Interviewer: Which surface of the target, a bacterial SnoaL-like domain-containing protein, does this minibinder cover?

The target sequence is: MSLNAFDRLALADLVHLYASAVDDRRFDDVVELFTETAELRLPDPPRSLEPVHRHHGRDGVRAAMAALAAVNRTEHAIVGEVYAARDDDSDYALGRITCIAHHWSVSGEQITDLVWHLRYDDEYLRTRAGWRIHGRALTINAIETRSVRRLRGRP

The starting binder is: GLSGKEKEKELKKKAKEAKETMDAYDKAAKKIAEAAEKAGEDVEKVKSELQRIRDKLFEALIGPLLV

Designer: It covers an alanine-rich helix and the neighbouring strands. The binder's first helix lies along target A63 to A70, its second crosses strands bearing target T112, L114 and T145, and its tail tucks in near target V71, H103 and W116. All the structures and binding changes here are computed predictions, not measurements.

Interviewer: In the binder's first helix, A15 rests against target A67, A69 and A70. Does A15I make the binder stick better?

Designer: No, it is predicted to bind worse. The mutant has no reliable pose, so its contacts are unknown. A branched side chain probably needs more room than these closely packed helices allow.

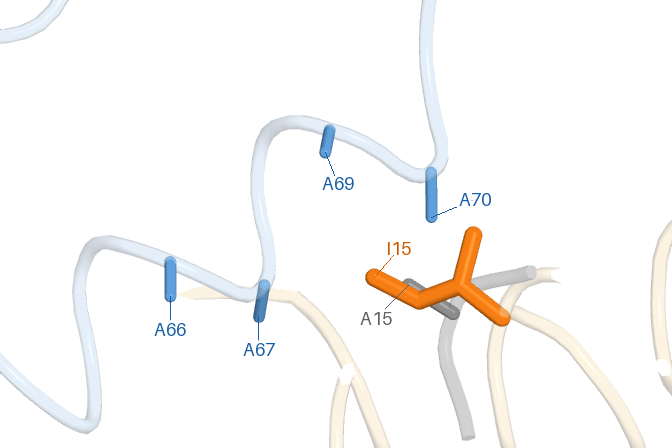
A15I is shown with target A66, A67, A69 and A70, with the old side chain gray, the new one orange and target residues blue. The close-ups each come from a single predicted structure, whose polar contacts are dashed; the discussion ignores those that don't recur across predictions.

Interviewer: Binder R54, in the second helix, hydrogen bonds to target Q110 and T112. Should R54Y count as a gain in binding?

Designer: No, the predicted effect is neutral. Tyrosine lies against the same target residues without those hydrogen bonds, so packing may compensate for them. The starting design remains the current lead.

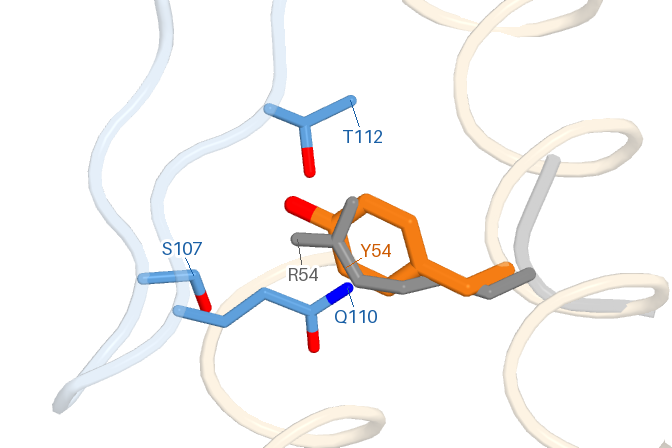
Binder R54Y is shown with target S107, Q110 and T112.

Interviewer: A15F returns to the binder alanine facing target A67, A69 and A70. Should I worry about binding?

Designer: Yes, it is predicted to worsen, again without a dependable pose. Both larger residues lose ground, which suggests that this position needs to stay small.

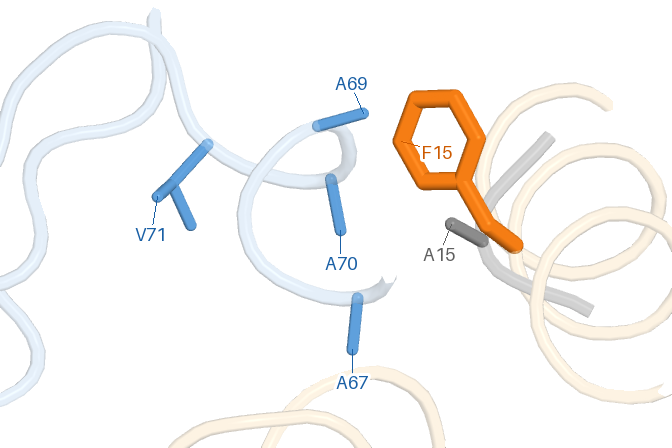
A15F is shown with target A67, A69, A70 and V71.

Interviewer: Binder G63, in the second helix, only grazes target P45, L114 and W116. Does G63A improve the grip?

Designer: No, modelled binding weakens, and the mutant cannot be placed with confidence. Even a methyl group may crowd this spot, or the backbone may need glycine's flexibility as the helix nears its end.

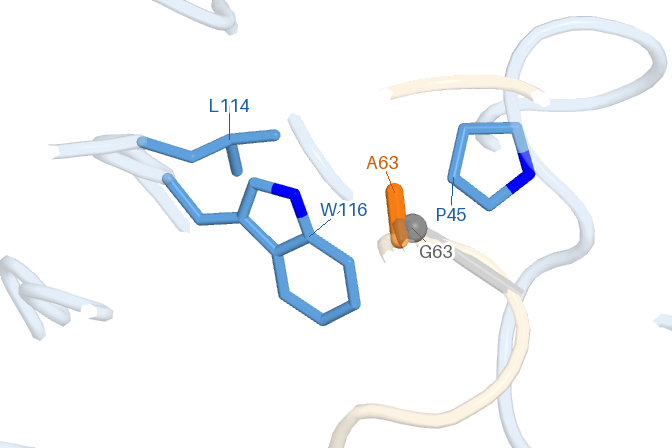
G63A is shown with target P45, L114 and W116.

Interviewer: Binder A28, in the first helix, has no consistent contact with the target. Is A28L a gain-of-binding mutation?

Designer: No, computed binding is about the same. Leucine finds no steady partner either, so its extra hydrophobic surface presumably has nothing on the target to cover.

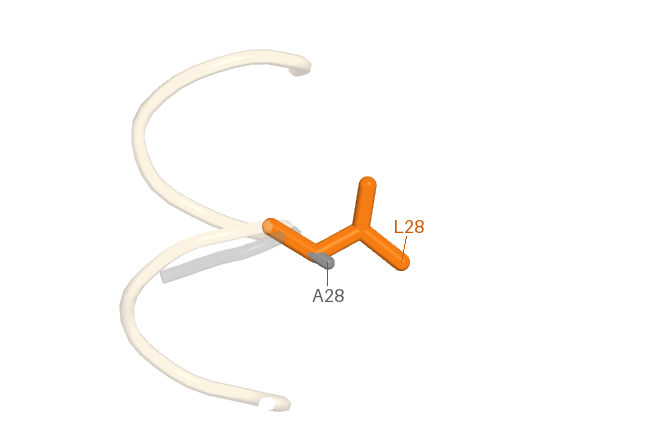
A28L is shown with no target residue close enough to draw.

Interviewer: In the binder's tail, L66 nestles against target V71, H103 and W116. Is there reason to fear L66F?

Designer: Yes, binding is expected to suffer. No trustworthy pose emerges, but a rigid, flat ring may fit this recess less well than leucine, even though both are hydrophobic.

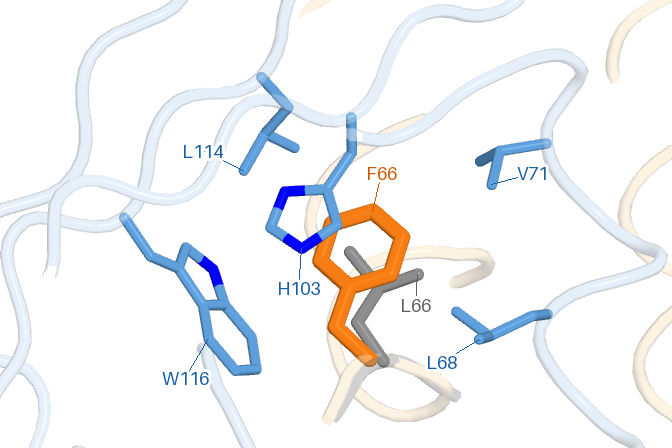
L66F is shown with target L68, V71, H103, L114 and W116.

Interviewer: R54M replaces the binder arginine that bonds to target Q110 and T112. Does it bind more tightly?

Designer: No, predicted binding stays roughly where it was. Methionine only brushes target S107 and Q110, while hydrogen bonds elsewhere come and go. The arginine's bonds seem dispensable in the starting design.

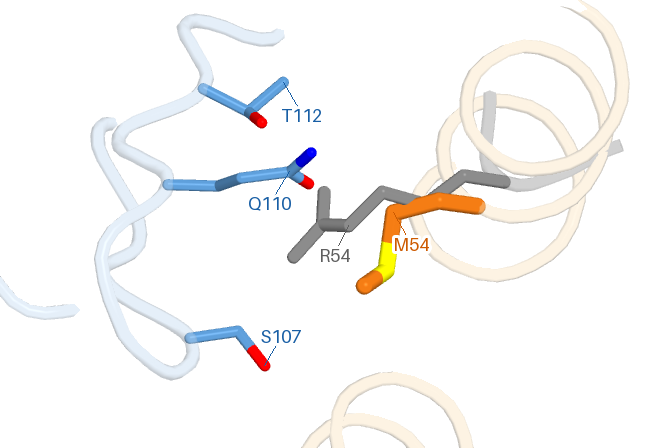
Binder R54M is shown with target S107, Q110 and T112.

Interviewer: Binder D55, in the second helix, sits against target T145. Would you class D55F as a gain?

Designer: Yes, it gains predicted binding and becomes the current lead. Phenylalanine spreads across target T112, T145 and R146, whose methyl and methylene groups probably suit a ring better than a charged aspartate. Neighbours may contribute too: binder Q51 moves its hydrogen bond from target Q110 to S147, and binder E59 gains one to target T145, although binder R54 loses its bond to Q110.

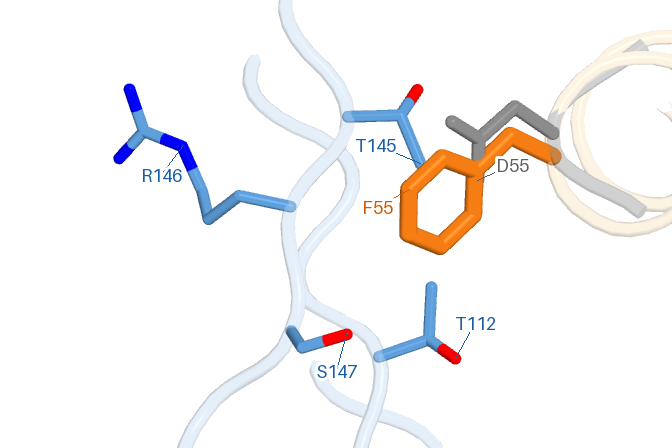
D55F is shown with target T112, T145, R146 and S147.

Interviewer: In the current lead, binder L66 touches target V71, H103, L114 and W116. Should I be concerned about L66K?

Designer: Yes, binding is predicted to be far worse, with no reliable pose. Lysine would bring a charge into a largely hydrophobic recess, and stripping water from that charge is probably costly.

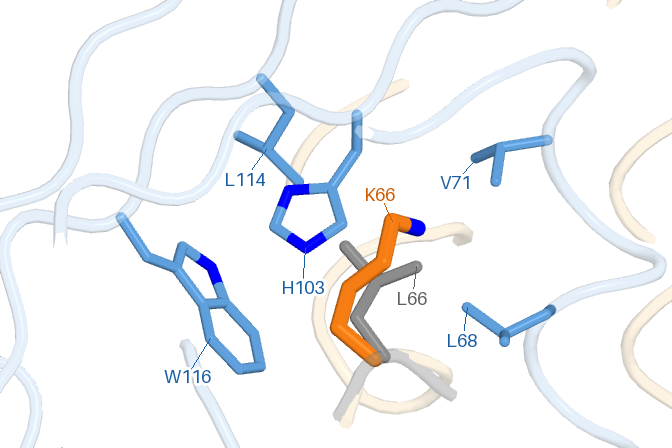
L66K is shown with target L68, V71, H103, L114 and W116.

Interviewer: Binder L11, in the first helix, leans on target A63. Does L11V help it stick?

Designer: No, modelled binding falls sharply. Valine meets target A66 and A67 instead, while binder A15 loses target A69 and binder L65 loses target A70. Shorter, and less comfortable in a helix, valine may change how the binder seats itself.

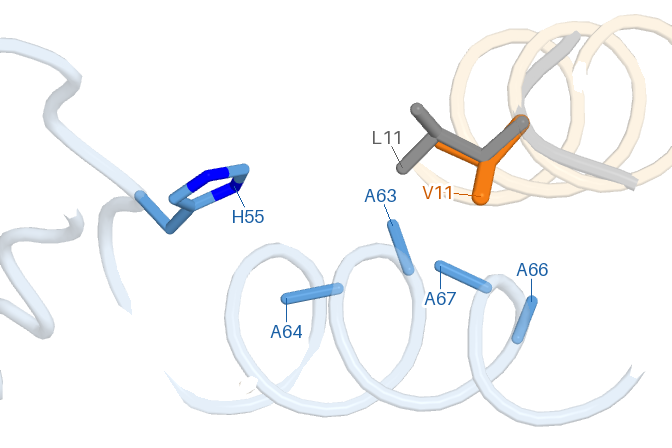
L11V is shown with target H55, A63, A64, A66 and A67.

Interviewer: Binder A60, in the second helix, touches P46 in a target loop. Should A60E be considered a gain?

Designer: Yes, computed binding improves, making D55F/A60E the current lead. Glutamate still rests on target P46, and the backbone of binder V67 gains a hydrogen bond to target H103. The tail may sit better, but the local contacts do not explain the gain.

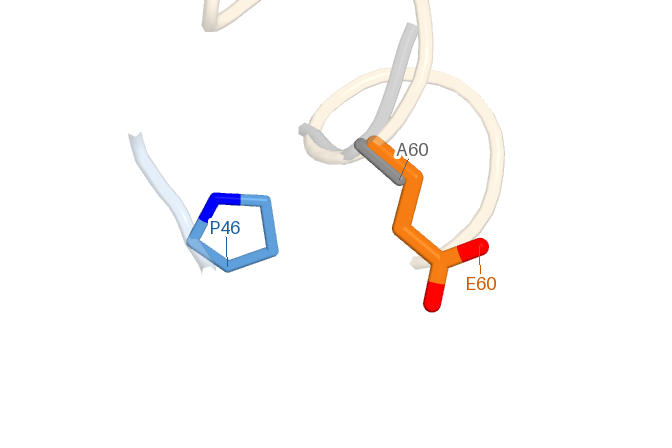
A60E is shown with target P46.

Interviewer: Binder F58, also in the second helix, covers target S105, T112 and L114. Could F58S damage binding?

Designer: Yes, binding is predicted to drop. Serine scarcely reaches target L114, and the tail's hydrogen bond to target H103 disappears. The likely cost is leaving this strand surface uncovered.

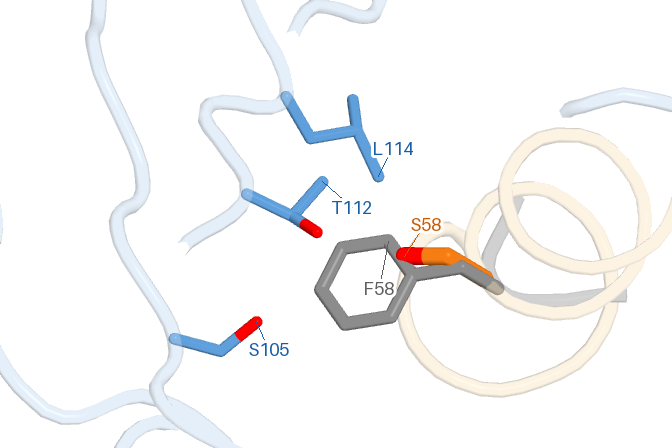
F58S is shown with target S105, T112 and L114.

Interviewer: Binder R54 now lies against target Q110 and hydrogen bonds to T112. Does R54I strengthen binding?

Designer: No, it is expected to weaken it. Isoleucine keeps the Q110 contact but loses the bond. Tyrosine and methionine also lack that bond, yet are neutral in the starting design, so the cause may be isoleucine's branching near the helix backbone, or the changed surroundings in the current lead.

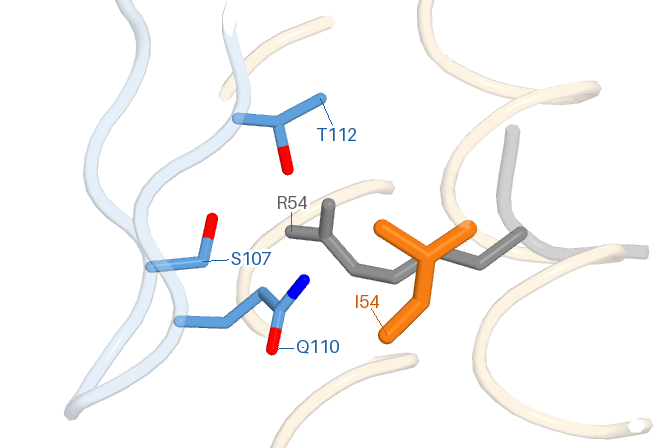
Binder R54I is shown with target S107, Q110 and T112.

Interviewer: F58N replaces the binder ring over target S105, T112 and L114. Is that a gain-of-binding mutant?

Designer: No, it loses predicted binding. Asparagine only skims those residues, and the tail's bond to target H103 is lost again. As with serine, a smaller polar side chain seems unable to replace the ring's packing.

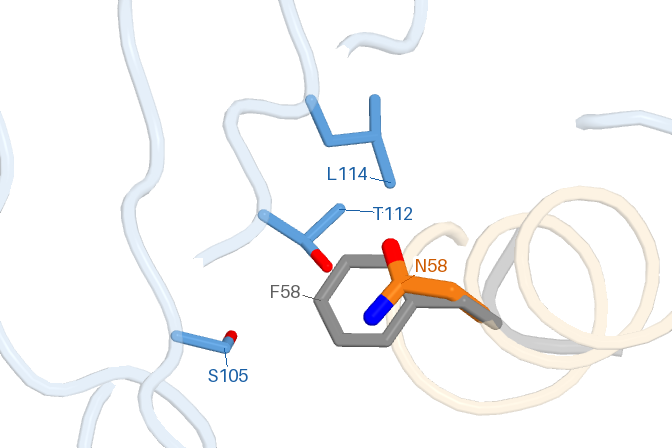
F58N is shown with target S105, T112 and L114.

Interviewer: Binder K7, in the first helix, touches target A63 in the current lead. Should I worry about K7E?

Designer: No, it is predicted to enhance binding, and it joins the current lead. Glutamate keeps the A63 contact and hydrogen bonds to target H55. Its carboxylate may be a better partner for that histidine, and it may also ease repulsion within the binder's lysine-rich helix.

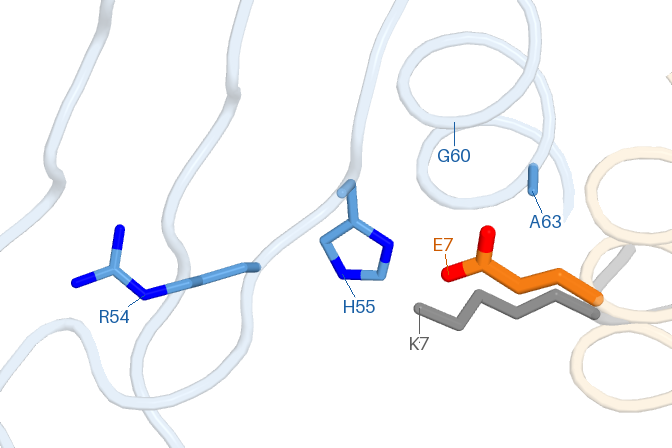
K7E is shown with target R54, H55, G60 and A63.

Interviewer: Next door, binder E8 lies against target R62, A63 and A66. Does E8W make the binder hold on better?

Designer: No, modelled binding is much worse. Tryptophan touches the same residues, but binder L11 loses target A63, binder L65 loses target A70, and the tail loses its bond to target H103. The bulky ring may lever the binder out of position.

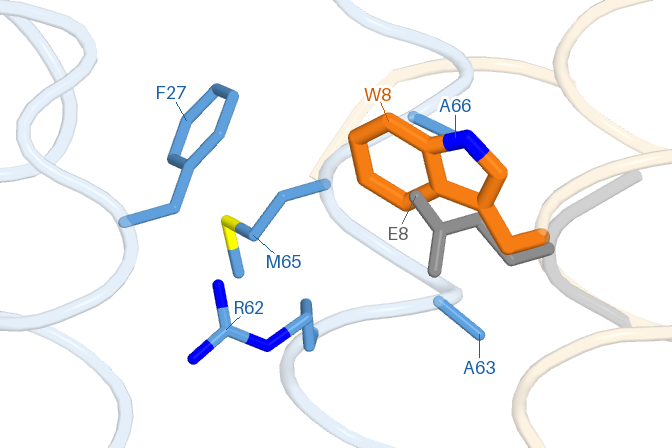
E8W is shown with target F27, R62, A63, M65 and A66.

Interviewer: Which design comes out best overall?

Designer: The one carrying K7E/D55F/A60E. It is predicted to bind far better than the starting design, with a confidently modelled interface.

Its sequence is: GLSGKEEEKELKKKAKEAKETMDAYDKAAKKIAEAAEKAGEDVEKVKSELQRIRFKLFEELIGPLLV

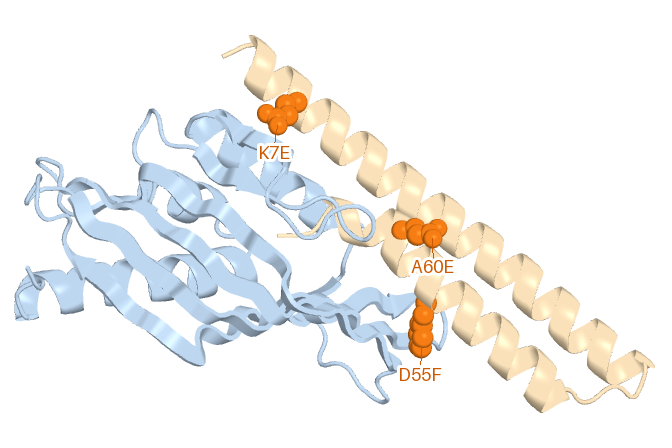
The whole final complex is shown with the target pale blue, the binder pale orange and the side chains changed by K7E/D55F/A60E as orange spheres.

Interviewer: So what does this target want from a binder?

Designer: Over the strands, the predictions favor broad hydrophobic side chains: binder F55 on target T112, T145 and R146, and binder F58 on target S105, T112 and L114. They favor leucine at binder position 66, in the recess by target V71 and W116. Along the target's alanine-rich helix they prefer a close fit, with leucine at binder position 11 and alanine at 15. Glutamate suits binder position 7, beside target H55, and binder position 60, beside target P46, while binder 63 is better left as glycine.

On the binder, the predictions argue against added bulk at 8, 15 or 63, valine at 11, isoleucine at 54, small polar residues at 58, and phenylalanine or especially lysine at 66. They favor adding an aromatic ring at 55, where the target's strands appear to have room, while preserving the snug fit against its helix.